Biochemist: Which surface of the target does the binder cover? The target is a pentapeptide repeat-containing protein from Actinomycetes, possibly just one domain of it.

Target sequence: GVDRRINDANQPGANLTGADLTDADLTGANLSHANLTGANLTTATMSGVFYDAATVWPKGFSPPPSRAAP

Starting minibinder: SPLKEFKKAVKSSSDKDKVIVKFLRKKVDKKFKGKYGEKAEKFSDEDIAEIVKKNDFEKLVSQGVSDIQLIISIYEILREIEKLIAQ

A model of the two together, with the target as the first chain:
């Protein structure tokens, strides 16, 4: 629903290839299975993100430790 | 933050469609003009507005959805536009 927290409203398996995520607030986002190939994550806030082995990160990006699923 | 500025501009504008189209035009030009040249140039602001309307994007932005939901929708729209440009 509309009132759900940001984590619960995310779409696992998102296609974010080539996305400009500069300065994006991804706090608590569910990035499980997401494809971030070629995405620009410069200065993005990634506190508390959830992701898994199926998540594809941009070349050379070092993601923060994944949080446990809520 | 470009996304925060975008959301703020839409929220405060009396002409939300114009703000949205301007934002998307910048992304279309950045991503596609070099690759598709004239085909990208011929994809007009009216064409963008039609895709925005088809996807209910103004409603999504106005609902105050999360940054990640908004970004997913933006890039779905850009992929649709790219398909039309490349055709």
């Amino acid at each position: 629903g509309v009132d759900r927290r940001i984590n619960d409203a995310n779409q696992p398996g998102a296609n974010l290839t080539g996305a400009d995520l500069t300065d994006a607030d991804l706090t608590g986002a569910n990035l499980s299975h997401a494809n971030l190939t070629g995405a620009n994550l410069t200065t993005a806030t990634m506190s508390g993100v959830f992701y898994d082995a199926a998540t594809v990160w941009p070349k050379g990006f070092s993601p923060p430790p994944s949080r446990a699923a809520p | 933050s470009p996304l925060k500025e975008f959301k703020k501009a839409v929220k405060s504008s009396s002409d939300k469609d114009k703000v949205i189209v301007k934002f998307l035009r910048k992304k279309v030009d950045k991503k596609f003009k070099g690759k598709y040249g004239e085909k990208a140039e011929k994809f007009s602001d009216e064409d963008i507005a039609e895709i925005v309307k088809k996807n209910d994007f103004e409603k999504l932005v106005s609902q105050g959805v999360s940054d990640i939901q908004l970004i997913i929708s933006i890039y779905e729209i850009l992929r649709e536009i790219e398909k039309l440009i490349a055709q």

Structural biologist: Mostly loops near the N-terminus, where leucines and alanines lie among aspartates and asparagines. From the binder's sixth helix, Ile68, Ile71, Ile72 and Tyr75 cover the target's Leu26, Leu31, Leu21, Ala14 and Ala19, while Asp67, Tyr75 and Arg79 hydrogen-bond to its backbone. All structures and outcomes here are computed predictions, with nothing measured. Each mutant is compared with the parent, the best design up to that point.

Biochemist: What happens with glutamate in place of the binder's Ser66 and leucine in place of Ile71?

Structural biologist: Predicted affinity is lower. In the parent, loop residue Ser66 has no lasting contact, and Ile71 rests against the target's Leu21. The mutant cannot be placed reliably, so either the added charge or the reshaped side chain could be responsible.

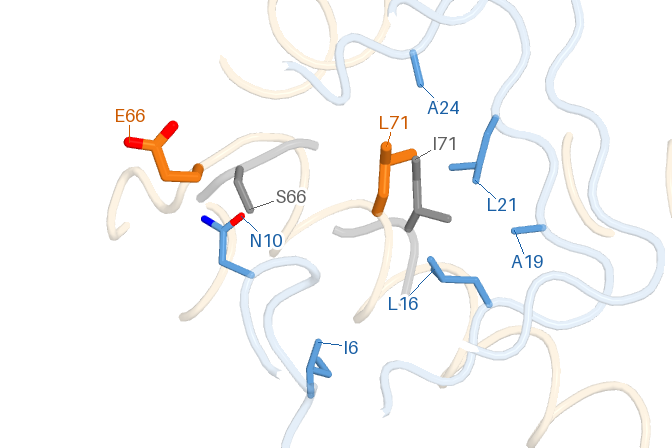
Leu71 and Glu66 with the target's Leu16, Ala19 and Leu21; in close-ups, old side chains are gray, new ones orange and target residues blue. Each close-up shows one of several predicted models, with close polar atoms joined by dashes; some don't hold up in repeat predictions, and the text doesn't count them.

Biochemist: And lysine in place of Glu76, with methionine in place of Arg79?

Structural biologist: This lowers predicted affinity, and the binding mode becomes uncertain. Glu76 has no steady partner, but Arg79 hydrogen-bonds to the backbone of the target's Asn15. Methionine's side chain cannot do that, a plausible cost, although the charge reversal at 76 may contribute.

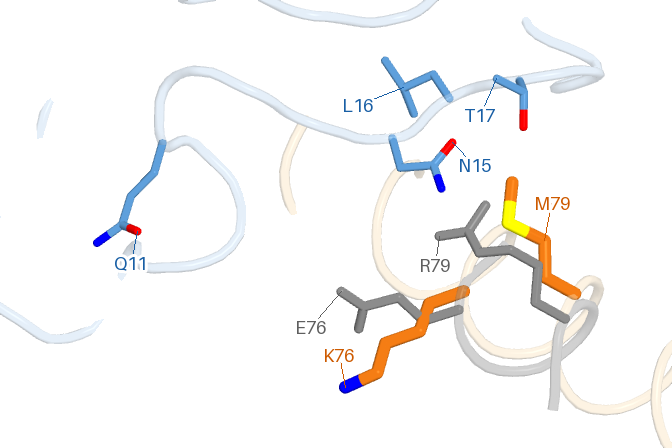
Met79 and Lys76 with the target's Gln11, Asn15 and Thr17.

Biochemist: What about valine in place of Ser66 and tryptophan in place of Gln69?

Structural biologist: Predicted affinity falls. Ser66 makes no regular contact, while Gln69, on the sixth helix, touches the target's Ala9. Tryptophan may be too bulky there, but without a dependable model of the complex that is a guess.

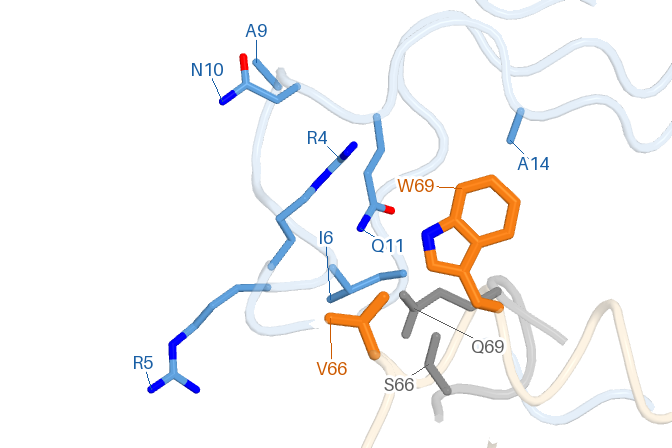
Trp69 and Val66 with the target's Arg5, Ile6 and Ala9.

Biochemist: Suppose we have tyrosine in place of Lys30 and lysine in place of Tyr75.

Structural biologist: The mutant has lower predicted affinity and no trustworthy placement. In the parent, Lys30 on the second helix grazes the target's Asp20, and Tyr75 lies against Ala19 while bonding to the Asp20 backbone. Both changes disturb the same neighborhood, and their effects cannot be separated.

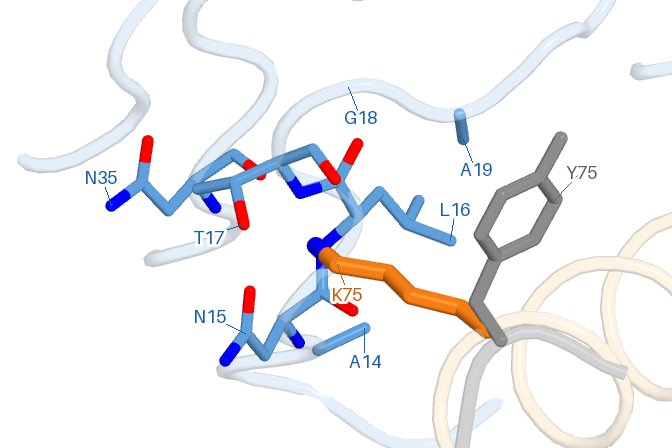
Lys75, laid onto the parent's pose, with the target's Thr17, Gly18 and Ala19.

Biochemist: How about leucine in place of Ile68 and valine in place of Ile71?

Structural biologist: Predicted affinity is higher, so this becomes the parent. Leu68 keeps the contacts with the target's Leu26 and Leu31 and also reaches Ala29. The smaller Val71 still meets Leu21, and the binder shifts position. The pair may fit this nonpolar patch more comfortably, though neither change can take the credit alone.

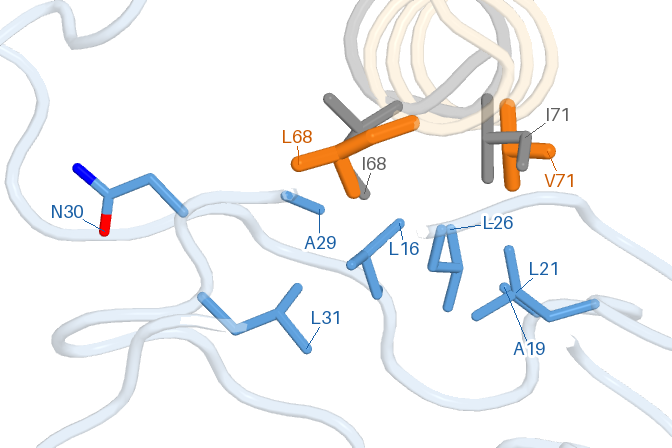
Leu68 and Val71 with the target's Leu21, Leu26, Ala29 and Leu31.

Biochemist: What of histidine in place of Ser1, with isoleucine back in place of Val71?

Structural biologist: Predicted affinity drops. The parent's N-terminal Ser1 touches the target's Asp23, and Val71 touches Leu21, but the mutant's position is unclear. Isoleucine's extra carbon might fit poorly alongside Leu68, or the histidine might be responsible.

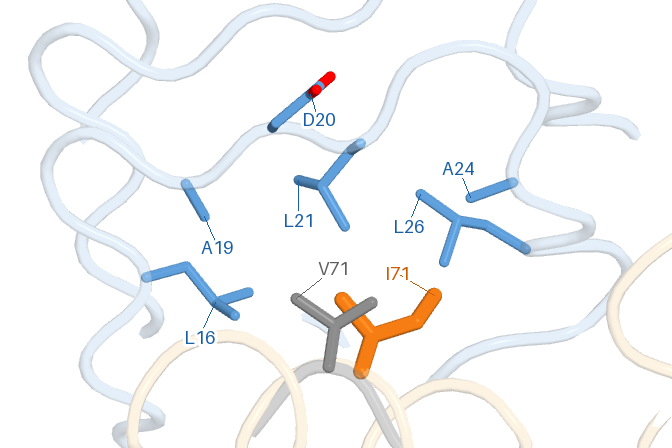
Ile71 with the target's Ala19, Leu21 and Ala24.

Biochemist: What does glutamate in place of Tyr75 do on its own?

Structural biologist: It raises predicted affinity and is carried forward. Glu75 still lies against the target's Ala19, but tyrosine's hydrogen bond to the Asp20 backbone is gone. The contacts don't explain the gain. Perhaps this spot suits a flexible side chain with a nonpolar stem and an acidic tip.

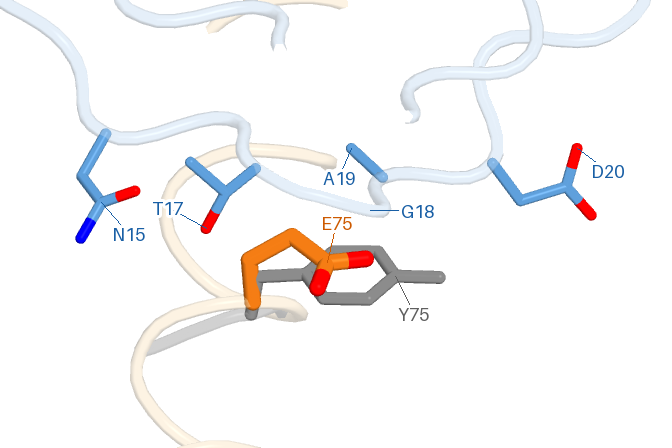
Glu75 with the target's Gly18, Ala19 and Asp20.

Biochemist: And glutamine in place of Arg79?

Structural biologist: Predicted affinity is much lower. Arg79 lies along the target's Asn15 and bonds to its backbone, whereas Gln79 holds on to nothing. Glutamine can donate hydrogen bonds too, so the likely difference is arginine's reach and charged tip.

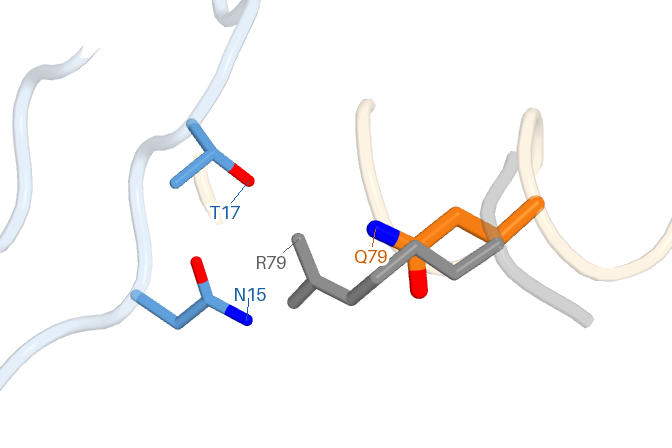
Gln79 with the target's Asn15 and Thr17.

Biochemist: Take histidine in place of Leu68 together with isoleucine in place of Glu75.

Structural biologist: There is a large fall in predicted affinity, and no convincing complex emerges. Leu68 normally sits among the target's Leu26, Ala29 and Leu31, which probably suit a polar ring poorly. The mutant also puts a branched, nonpolar residue where Glu75 meets Ala19, so both changes are suspects.

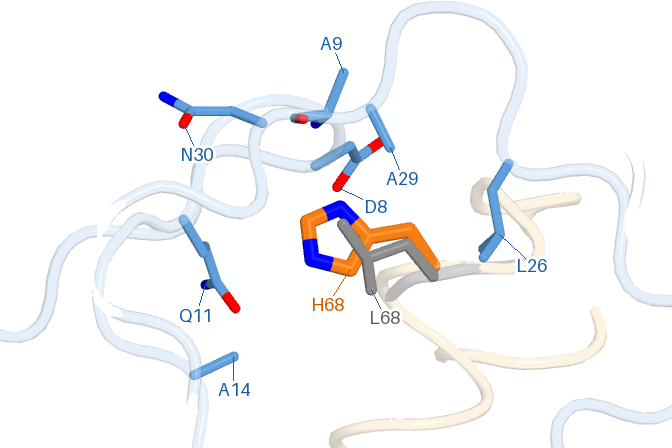
His68, laid onto the parent's pose, with the target's Ala14, Leu26 and Ala29.

Biochemist: What about just methionine in place of Leu68?

Structural biologist: Lower predicted affinity results. Met68 retains the target's Leu26, Ala29 and Leu31 and extends to Leu16, so wider contact is no guarantee of a gain. Leucine's compact branch may fit better, or methionine's flexibility may be costly to restrain.

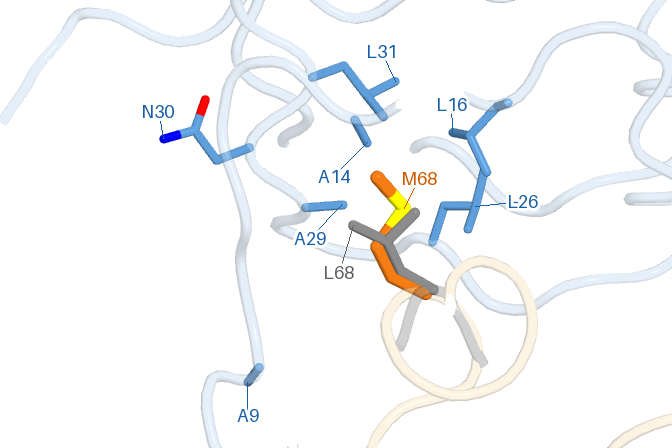
Met68 with the target's Leu16, Leu26, Ala29 and Leu31.

Biochemist: How does the binder fare with aspartate in place of Glu38 and tyrosine in place of Gln63?

Structural biologist: Predicted affinity rises, and both changes enter the parent. Position 38, on the third helix, has no steady target contact either way. On the fifth helix, Tyr63 meets the target's Ile6, which Gln63 does not engage. The binder's Leu60 now also leans on the target's Arg5, and its Asn55 makes a backbone hydrogen bond with that arginine. An aromatic ring against isoleucine is a plausible source of the gain, though the two changes only appear together.

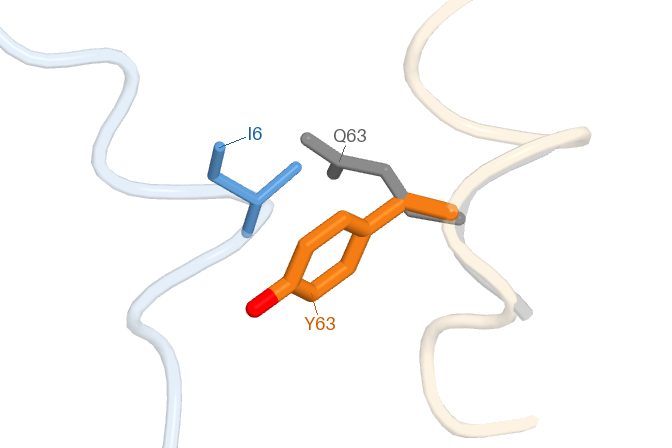
Tyr63 with the target's Ile6.

Biochemist: And arginine in place of Lys27, with serine in place of Arg79?

Structural biologist: Predicted affinity goes down. On the second helix, Arg27 preserves the salt bridge that Lys27 makes with the target's Asp20. Ser79, however, loses both the hydrogen bond and the packing at Asn15. Given the glutamine result, the short serine is the likelier cause.

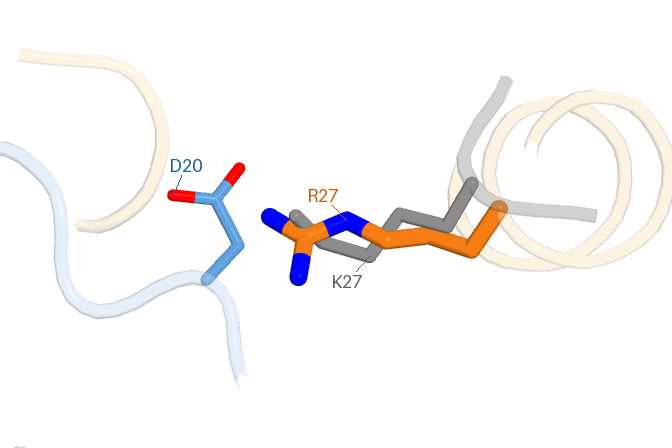
Arg27 with the target's Asp20.

Biochemist: What does valine in place of Glu75 give?

Structural biologist: Much lower predicted affinity. Val75 still touches the target's Ala19. Elsewhere, the binder's Lys31 even gains a bond to the target's Gly18 backbone, and its Asp56 and Lys59 reach the target's Val2. The contacts leave the loss unexplained. Valine lacks glutamate's charge and is less favorable in a helix, and either could matter.

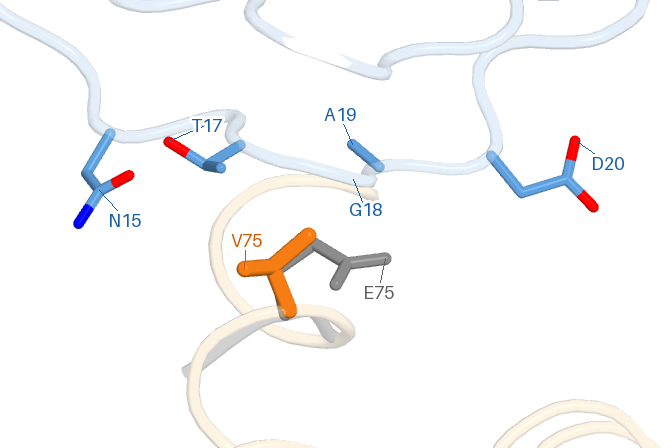
Val75 with the target's Gly18, Ala19 and Asp20.

Biochemist: What about lysine in place of Leu60?

Structural biologist: Predicted affinity falls sharply. Leu60, on the fifth helix, rests against the target's Arg5, and Lys60 does not. The binder also loses Asn55's bond to Arg5 and Tyr63's contact with Ile6. A positive charge beside arginine may be repelled, loosening that whole edge.

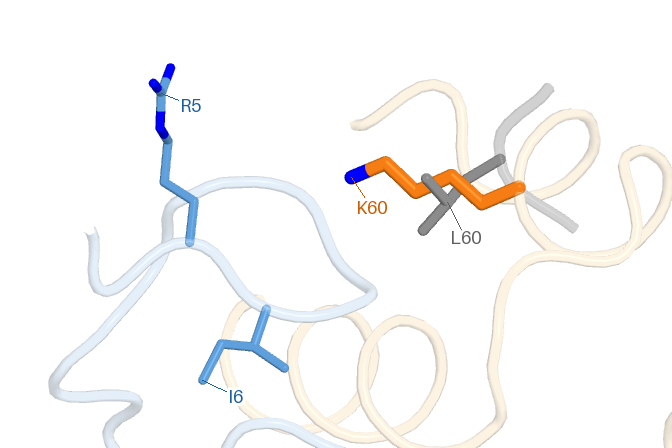
Lys60 with the target's Arg5 and Ile6.

Biochemist: Consider glutamate in place of Gln69 and leucine in place of Glu75.

Structural biologist: Predicted affinity is far below the parent's. Gln69 by now lies against the target's Arg5, and Glu69 loses that contact despite its complementary charge. Leu75 touches Leu16 as well as Ala19, but the binder shifts and Asn55's bond to Arg5 disappears. The result fits a preference for glutamate at 75, although the change at 69 could also account for it.

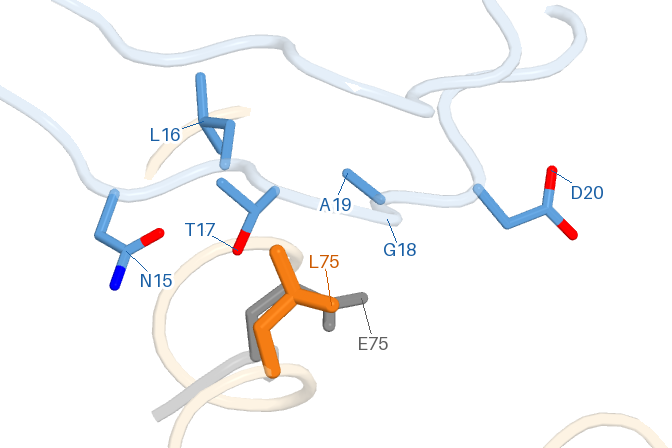
Leu75 with the target's Leu16, Ala19 and Asp20.

Biochemist: And phenylalanine in place of Asp56, with isoleucine in place of Leu60?

Structural biologist: This pair gives lower predicted affinity. Loop residue Asp56 sits near the target's Asp3, so removing its charge could ease repulsion, but Phe56 finds no partner. Ile60 loses Leu60's contact with Arg5, the binder moves, and Asn55 and Tyr63 let go of the target. Leucine's shape may matter here, though phenylalanine could be the disruption.

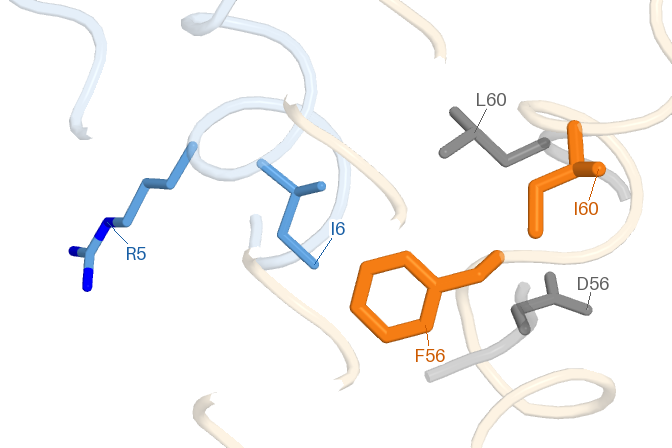
Ile60 and Phe56 with the target's Arg5 and Ile6.

Biochemist: What happens with aspartate in place of Ser1 and alanine in place of Val28?

Structural biologist: Predicted affinity is much lower, and the binder adopts a different orientation. Ser1 only brushes the target's Asp23, while Asp1 ends up grazing Gly28. Position 28, on the binder's second helix, has no steady target contact before or after. Repulsion from Asp23 or altered packing within the binder could be responsible, but these slight contacts cannot settle it.

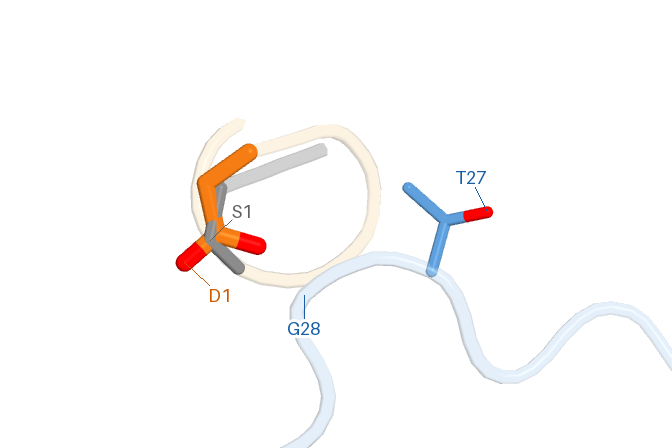
Asp1 with the target's Thr27 and Gly28, with the old binder laid onto the new pose.

Biochemist: So which design is best overall?

Structural biologist: The one carrying Asp38, Tyr63, Leu68, Val71 and Glu75. Its predicted affinity is much higher than the starting design's, and its interface is modelled with confidence.

Final sequence: SPLKEFKKAVKSSSDKDKVIVKFLRKKVDKKFKGKYGDKAEKFSDEDIAEIVKKNDFEKLVSYGVSDLQLVISIEEILREIEKLIAQ

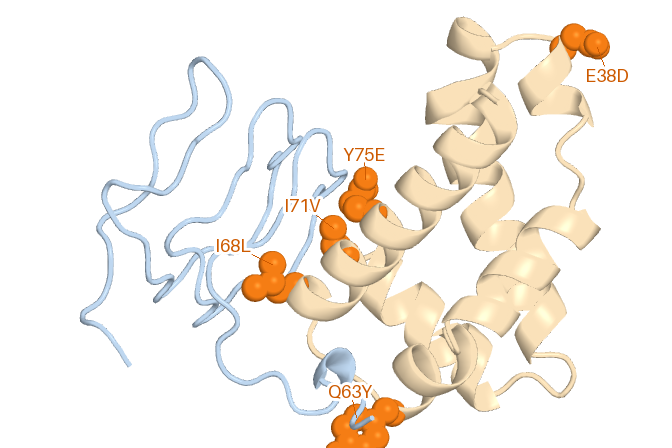
The final complex, with the target pale blue, the binder pale orange and side chains that differ from the start as orange spheres.

Biochemist: What does this target want from a binder?

Structural biologist: The predictions favor a helix with compact aliphatic side chains at the center of the interface: Leu68 against the target's Leu26 and Leu31, Val71 against Leu21, and Ile72 against Ala14 and Leu16. Around them, they favor glutamate at 75 over the target's Ala19, and a long hydrogen-bond donor, Arg79, reaching the Asn15 backbone. The binder's Asp67 also bonds to the target's Asp25 backbone, and its Lys27 pairs with Asp20, though neither contribution is isolated.

At the edge, the target's Arg5 and Ile6 appear to suit uncharged partners: Leu60 and Gln69 along the arginine, supported by Asn55's backbone bond, and aromatic Tyr63 against the isoleucine.

The clearest things to avoid, on these predictions, are glutamine at 79, valine at 75, lysine at 60 and, less severely, methionine at 68. Paired changes also cast doubt on other replacements at 79, a polar ring at 68 and other aliphatic residues at 75. Extra nonpolar contact alone does not reliably raise predicted affinity on this surface.